# Side-chain substitutions in a minibinder against a RimI-like acetylase

A site that mixes aromatic side chains, charges and exposed loop backbone poses a chemical problem: a binder must cover the nonpolar surface without stranding polar groups. Here the site belonged to a *Marinicella* enzyme resembling the ribosomal protein S18 acetylase RimI, and the binder had 90 residues.

Target sequence: MNKMKLNDAIPMQLMPCTHQDLIGVFRWFNSEKAVFYWAGPGITYPLQIKRFKTDSKFEKSHSYVLKQGRQLLAFGQIYNRLDHCHLGRLVVSPSFRGQGVGRHLVAALLDEGQRQLGLSDGSLFVLRDNKVAMNLYQKMGFVQAEYPETIPLENCLYLRRTEKPD

Starting binder: DRDRRRRTERELRELVRELRKLVKRFLDEDDDDEARKILKEFRKIYKELRRVERRLRDDDRDDDDDDRDSLRRLDRLYDWYNDPWFGYIV

Folding the sequences together gives this model.
């Protein structure tokens, strides 16, 4: 069992994703379906750096990793979709699951969307039967919203979150 | 012209329908080798979708508002297939 514990004395930091970070992230996936759910149908398994960078337009992307010291905890991307900071390709290291890393990743990416994209509101797609992710997003204030086109995957929901001051 | 553009838009919608069928088959398939074959076919249709979309963009002239709305709808659908997908938090 390769589960590791977070060190509460070391802050989690969101950093731009590097080539070396991608090598680490790729090791988290061991099947075609895992890559499909993480990255979509345009990304080929087995994962290879050069192909992934081309297919995902990585050099023009806003791709980040969440780290604690040298520990690689999570990966995610942001971009402008329908004037929302859209979160995608989110994944938590299998070694650090169940410890609140996903919540920190989402919060950090939303903050980065405000800084880099000027977008205060967030959005994402999620599968209805991903109970862990659904529960997390609902607790963070995401609610189901209408998507202006038919989503090609029946079990896929579009969620939005509005940042409102008091 | 309008007729050529309408034929191209119909072709694009048919390719999207085929991609939806392939995604459903992929998710329902338990055998890894068969799932890989389905994704290989998906990627073939997806490449054709990209070619059709480029034809619409290359033919795009400042036409009426209906043509612009159709392109915006295709862009949103196309972006979904080409964009970062889900939160995979397990």
């Amino acid at each position: 069992m390769n589960k590791m514990k977070l060190n509460d004395a070391i802050p989690m930091q969101l950093m731009p994703c590097t080539h070396q970070d991608l090598i680490g992230v790729f090791r988290w996936f061991n099947s075609e379906k895992a890559v499909f759910y993480w990255a979509g149908p345009g990304i080929t398994y087995p994962l290879q750096i050069k192909r992934f960078k081309t297919d995902s337009k990585f050099e023009k992307s806003h791709s980040y990793v969440l780290k604690q010291g040298r520990q690689l905890l999570a990966f995610g991307q942001i971009y402008n979709r329908l004037d929302h900071c859209h979160l995608g390709r989110l994944v938590v290291s299998p070694s650090f699951r169940g410890q609140g890393v996903g919540r920190h990743l989402v919060a950090a990416l939303l903050d980065e969307g405000q800084r880099q994209l000027g977008l205060s509101d967030g959005s994402l797609f999620v599968l209805r039967d991903n109970k862990v992710a659904m529960n997390l997003y609902q607790k963070m204030g995401f609610v189901q919203a209408e998507y202006p086109e038919t989503i090609p995957l029946e079990n896929c929901l579009y969620l939005r979150r509005t940042e409102k001051p008091d | 012209d309008r007729d050529r553009r309408r034929r191209t838009e119909r072709e694009l919608r048919e390719l999207v329908r085929e991609l939806r069928k392939l995604v459903k088959r992929f998710l329902d398939e338990d055998d890894d080798d068969e799932a890989r074959k389905i994704l290989k076919e998906f990627r073939k249709i997806y490449k054709e979708l990209r070619r059709v979309e480029r034809r619409l963009r290359d033919d795009d002239r400042d036409d009426d508002d209906d043509d612009r709305d159709s392109l915006r709808r295709l862009d949103r659908l196309y972006d979904w297939y080409n964009d970062p997908w889900f939160g995979y938090i397990v």

All structures and binding effects were computed from models of the interface, and none was measured. Each mutant was compared with its parent, the best design up to that point. Target residues are labelled as such, and all others belong to the binder.

## Mutant 1

With p.Trp85Phe and p.Val90Arg, the complex was predicted to form about as readily, and the parent was kept. Loop residue Trp85 had lain against target Phe36, Pro41 and Leu153, whereas phenylalanine only grazed target Phe125 and Val126. Position 90 still met target Arg97.

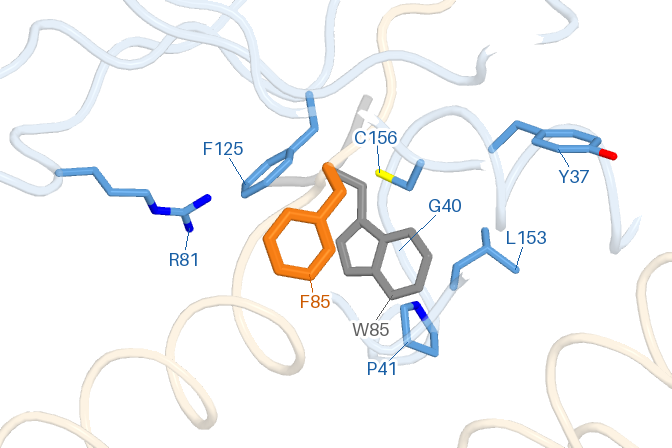
p.Trp85Phe, with the old side chain gray, the new one orange, and target residues including Tyr37, Pro41 and Phe125 blue. Throughout, dashed lines are the polar contacts of just the one model drawn; the discussion ignores those that don't recur across predictions.

## Mutant 2

Compared with the parent, the binder carrying p.Phe86Tyr showed essentially unchanged predicted affinity and was set aside. The loop's ring stayed against target Tyr37, Leu127 and Leu153, suggesting room for a hydroxyl, although a backbone hydrogen bond to target Arg89 disappeared.

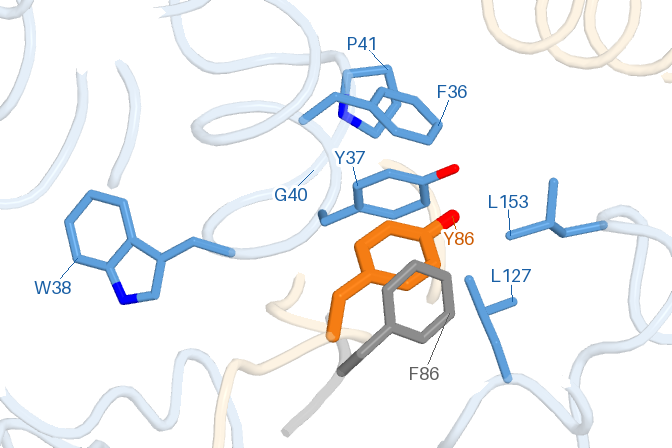
p.Phe86Tyr with target Tyr37, Leu127 and Leu153.

## Mutant 3

After p.Trp80Phe, modelled affinity was roughly level with that of the parent, which was retained. This helix 3 position lost target Leu153 but still covered target Phe125, Ile151 and Pro152, so the full indole seemed dispensable.

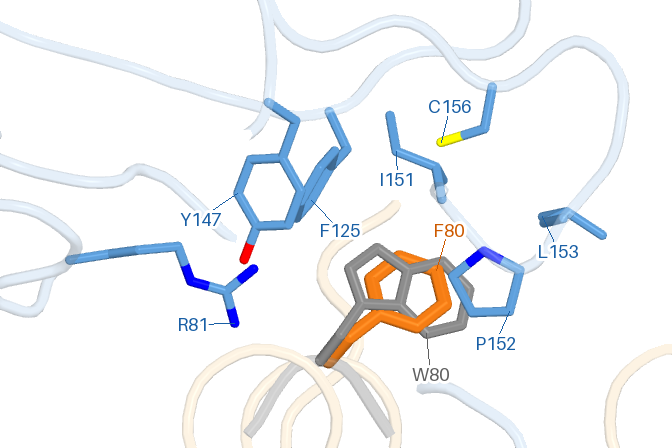
p.Trp80Phe with target Phe125, Ile151 and Pro152.

## Mutant 4

With p.Phe42Tyr, p.Arg76Ser, p.Trp80Val and p.Ile89Ala, predicted binding rose sharply, and this mutant became the parent. Tyr42 kept a ring on target Pro41, Ser76 gave up a salt bridge to target Glu149, and Val80 fitted against target Phe125, Tyr147 and Pro152. Ala89 exchanged isoleucine's hydrophobic contacts for a backbone hydrogen bond with target Val92 and packing against target Arg97. Smaller side chains may have let the chain settle better, but no substitution could be credited individually.

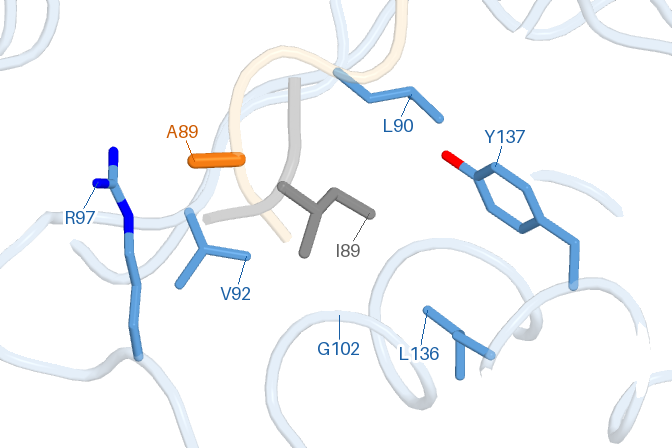
p.Ile89Ala with target Leu90, Val92 and Arg97.

## Mutant 5

Introduced together, p.Tyr42Phe, p.Asp83Asn, p.Phe86Glu and p.Tyr88Ser severely compromised predicted affinity. The binder shifted, although Phe42 still met target Pro41. Neutral Asn83 lost the salt bridge to target Arg81, Glu86 found no stable partner, and Ser88 abandoned target Phe29, Tyr37 and Trp38. Removing both a charge pair and aromatic rings from the loop plausibly contributed.

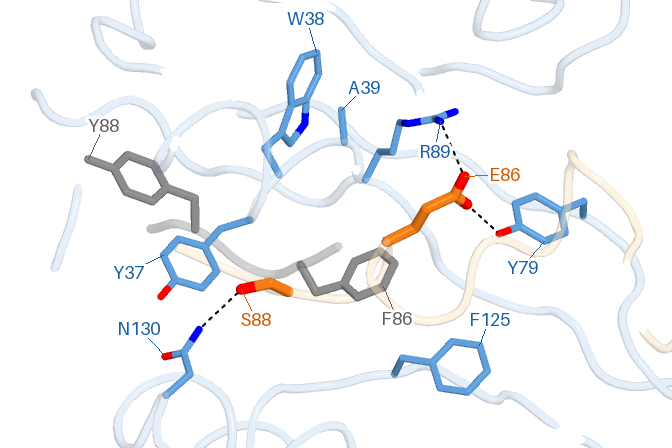
p.Tyr88Ser and p.Phe86Glu with target Tyr37, Trp38 and Phe125, the old binder superposed on the new pose.

## Mutant 6

With p.Tyr42Asn in place, the binder was predicted to fall far short of the parent and could not be placed reliably. Phenylalanine and tyrosine at this helix 2 position had both rested on target Pro41, suggesting that the proline needed a broad ring face that a small amide lacked.

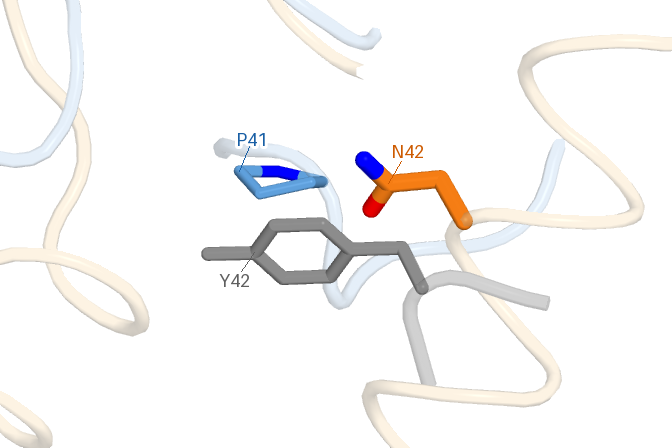
p.Tyr42Asn with target Pro41.

## Mutant 7

When the binder underwent p.Phe26His, p.Pro84Ser, p.Ala89Arg and p.Val90Asn, the complex was expected to form much less readily. In the parent, Phe26 had covered target Phe36, Pro84 target Ala39, Ala89 target Arg97, and Val90 target Ala133 and Leu136. All four became more polar, but without a dependable pose the cause remained unresolved.

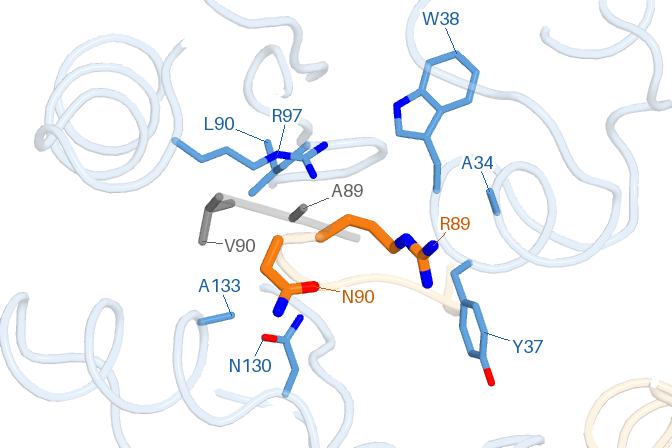
p.Val90Asn and p.Ala89Arg with target Tyr37, Arg97 and Ala133, the mutant superposed on the parent's pose.

## Mutant 8

Relative to the parent, the binder carrying p.Val23Ala, p.Phe26Trp, p.Glu29Asp and p.Phe86Met showed a large predicted loss of affinity. Its placement was uncertain. Val23 had touched target Leu153, and Phe26 target Glu32, Lys33 and Phe36, so resizing both may have spoiled the fit of helix 1, though the loop substitutions could also have mattered.

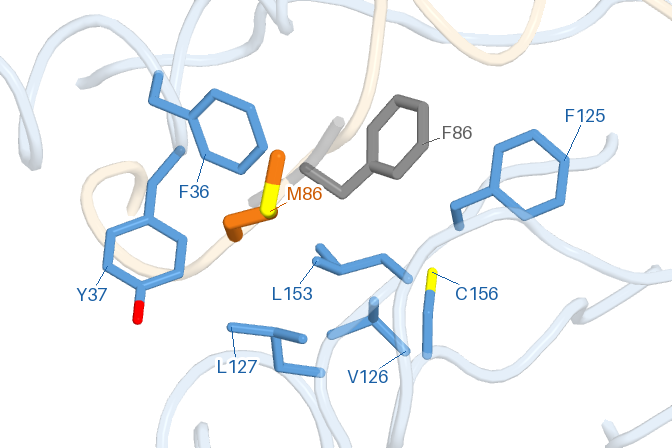
p.Phe86Met with target Tyr37, Phe125 and Leu127.

## Mutant 9

After p.Trp85Phe alone, the binder gained predicted affinity and became the parent. Phenylalanine kept target Pro152, released target Phe36, Pro41 and Leu153, and formed a backbone hydrogen bond with target Val126. Arg20 also bonded to the backbone of target Ile151. The smaller ring may have eased the loop's fit, a benefit unseen in mutant 1, where the background differed and p.Val90Arg accompanied it.

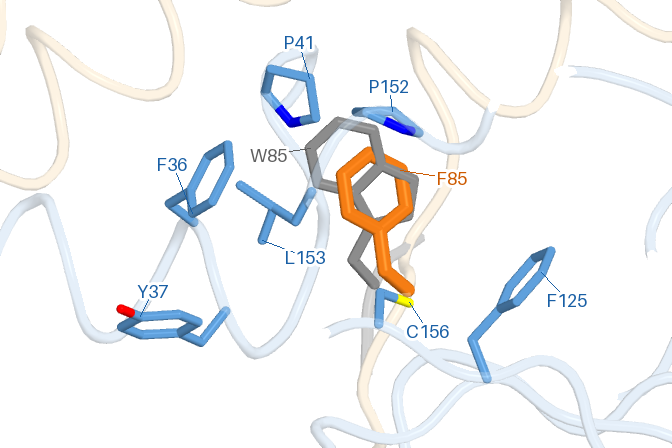
p.Trp85Phe with target Phe36, Pro152 and Leu153.

## Mutant 10

With p.Asp30Trp, p.Arg43Tyr, p.Phe86Leu and p.Gly87Ser, computed binding dropped steeply, and no trustworthy arrangement emerged. Arg43 had donated hydrogen bonds to the backbone of target Pro41 and Ile43, while Phe86 had sat among target Tyr37, Leu127 and Leu153. Either loss could have mattered, as could added bulk at the lightly engaged positions 30 and 87.

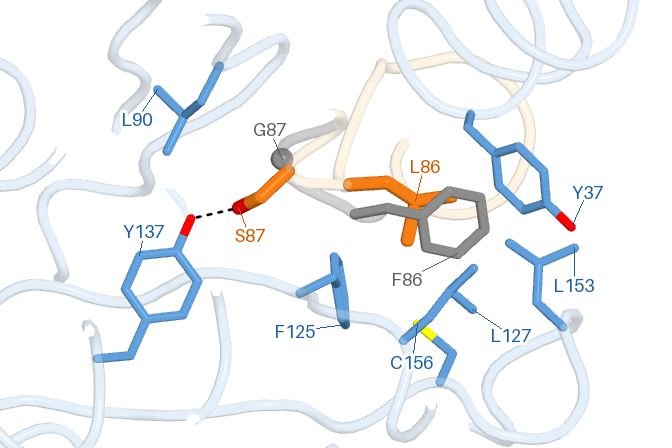
p.Phe86Leu and p.Gly87Ser with target Tyr37, Leu90 and Leu127.

## Mutant 11

Introduced together, p.Arg36Lys and p.Pro84Gly improved predicted affinity, and both were carried forward. Lys36 in helix 2 preserved the salt bridge to target Glu32 and added a hydrogen bond to the backbone of target Tyr45. Gly84 traded proline's packing for a backbone hydrogen bond with target Ala39, perhaps helped by glycine's flexibility and free amide NH. Their contributions were not separated.

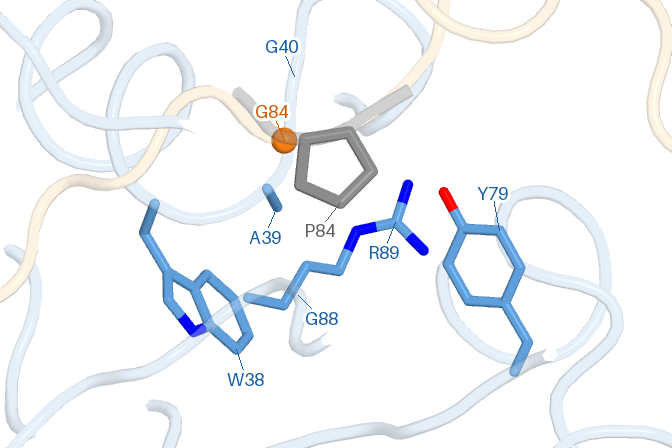
p.Pro84Gly with target Ala39, Gly88 and Arg89.

## Mutant 12

With p.Glu29Thr and p.Phe86Ser in place, the binder was predicted to underperform the parent. Thr29 retained its backbone bond to target Lys33. Ser86 replaced glancing contacts around target Tyr37 and Phe125 with hydrogen bonds to the backbone of target Trp38 and Arg89, while Asn82 lost its bond to target Gly42. The new bonds apparently did not compensate.

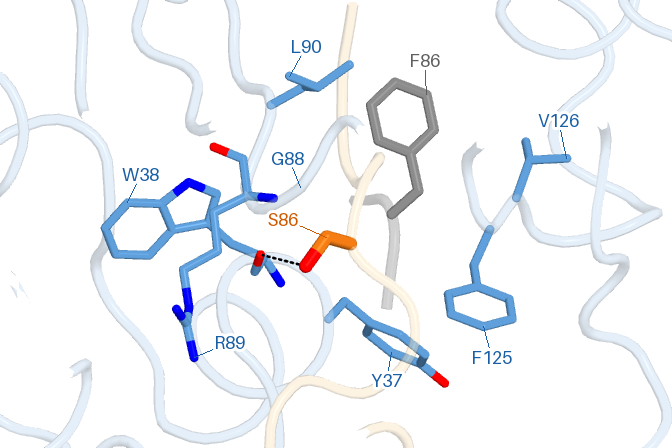
p.Phe86Ser with target Trp38, Gly88 and Arg89.

## Mutant 13

When the binder underwent p.Arg73Glu, the complex was expected to form far less readily. Neither loop residue contacted the target consistently, so direct contacts did not explain this. Charge reversal may have acted at a distance; elsewhere, Arg43 lost its bond to target Ile43, and Tyr81 its packing against target Thr150.

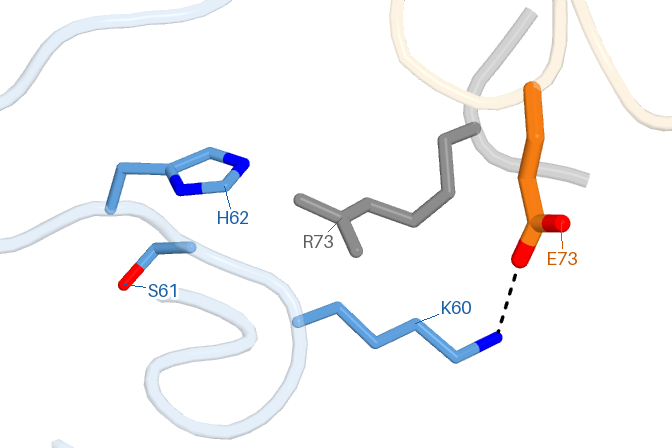
p.Arg73Glu with target Lys60, Ser61 and His62.

## Mutant 14

Compared with the parent, the binder carrying p.Tyr81Leu and p.Gly87Leu lost predicted affinity. Leu81 still touched target Pro152 but lacked tyrosine's hydrogen bonds to target Thr150. Leu87 reached target Tyr37, yet Gly84 lost its bond to target Ala39. The added nonpolar contact seemed a poor exchange for those bonds.

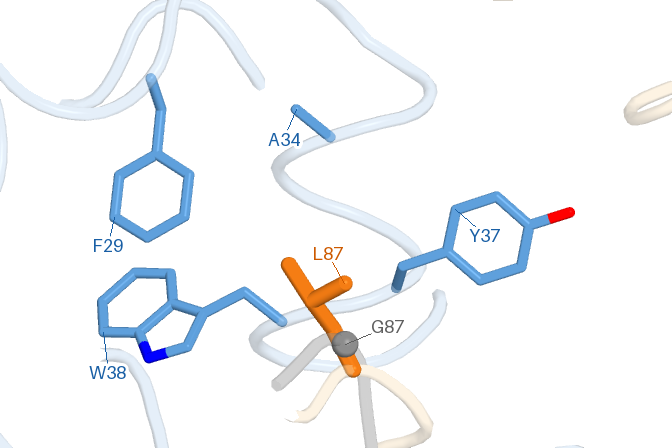
p.Gly87Leu with target Phe29, Tyr37 and Trp38.

## Mutant 15

After p.Asp75Ala and p.Val90Arg, modelled affinity fell far below the parent's. Position 75 had no lasting contact before or after, and Arg90 merely brushed target Asp129, so local contacts explained little. The binder moved, breaking the salt bridge from Lys36 to target Glu32 and the bond from Arg20 to target Ile151.

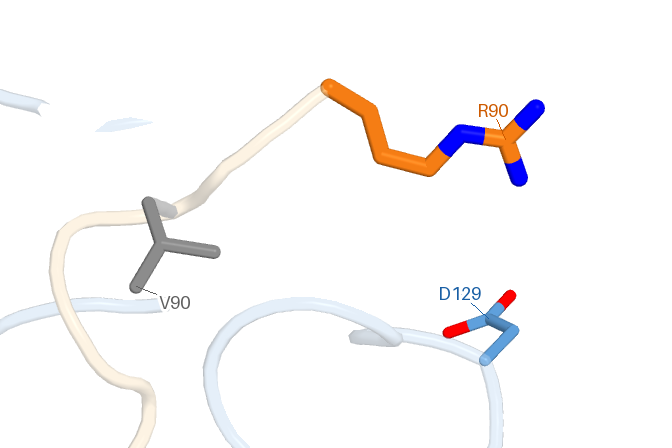
p.Val90Arg with target Asp129, the old binder superposed on the new pose.

## Mutant 16

With p.Val23Thr, p.Leu27Trp, p.Val80Arg and p.Ala89Leu, predicted binding declined greatly, leaving the pose undetermined. Val23 and Leu27 had shared target Phe36 and Leu153, and Val80 had faced target Phe125, Tyr147 and Pro152. Added polarity, bulk or charge probably suited these nonpolar patches poorly, although enlarging Ala89 beside target Arg97 may also have contributed.

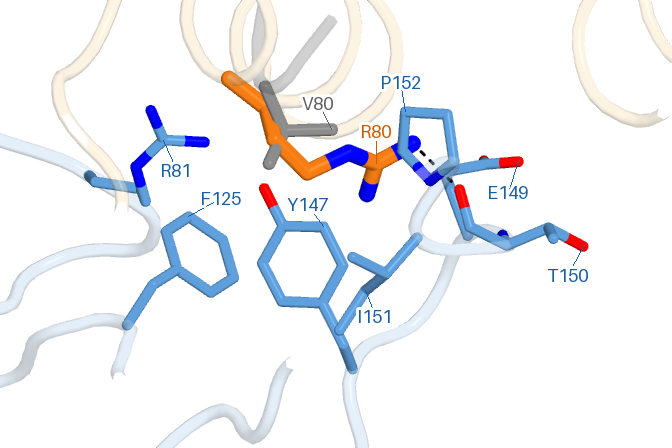
p.Val80Arg with target Phe125, Tyr147 and Pro152.

## Mutant 17

Introduced together, p.Arg20Ile, p.Val23Asn, p.Phe26Val and p.Val80Leu compromised predicted affinity. Ile20 could not keep the hydrogen bond to target Ile151, and Val26 lost the ring's packing against target Phe36. In the shifted pose, Asn23 bonded to target Tyr37 and Leu80 reached target Ile151, apparently without offsetting the losses.

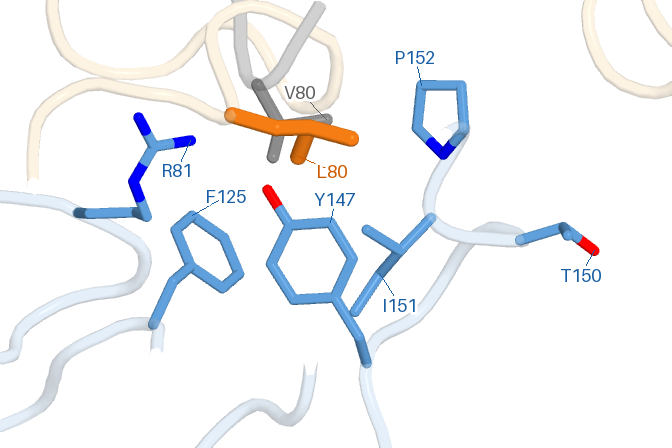
p.Val80Leu with target Phe125, Tyr147 and Ile151.

## The resulting design

Mutant 11 was the best overall, with predicted binding far above that of the starting binder. It carried p.Arg36Lys, p.Phe42Tyr, p.Arg76Ser, p.Trp80Val, p.Pro84Gly, p.Trp85Phe and p.Ile89Ala.

Final binder: DRDRRRRTERELRELVRELRKLVKRFLDEDDDDEAKKILKEYRKIYKELRRVERRLRDDDRDDDDDDRDSLRRLDSLYDVYNDGFFGYAV

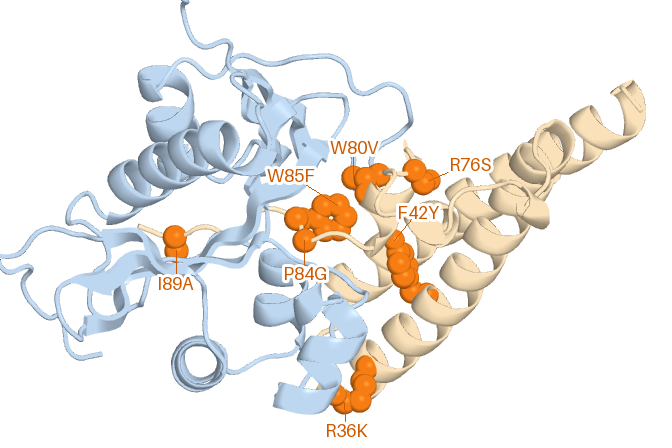
The final complex, with the target pale blue, the binder pale orange, and side chains differing from the start as orange spheres.

The predictions favored a nonpolar helix 1 face (Val23, Phe26 and Leu27) over target Phe36 and Leu153, an aromatic ring at 42 on target Pro41, and a compact hydrophobic residue at 80 beside target Phe125. Around these, the preferred design paired Lys36 with target Glu32 and Asp83 with target Arg81, while Arg20, Arg43 and Tyr81 hydrogen-bonded to target loop backbone. In the terminal loop, the predictions favored smaller residues at 84, 85 and 89, with rings retained at 86 and 88.

They disfavored a small amide at 42 and an acid at 73, each tested alone. Combined substitutions also argued, less specifically, against putting polar groups on the hydrophobic patches, stripping the loop of its rings, or enlarging Gly87.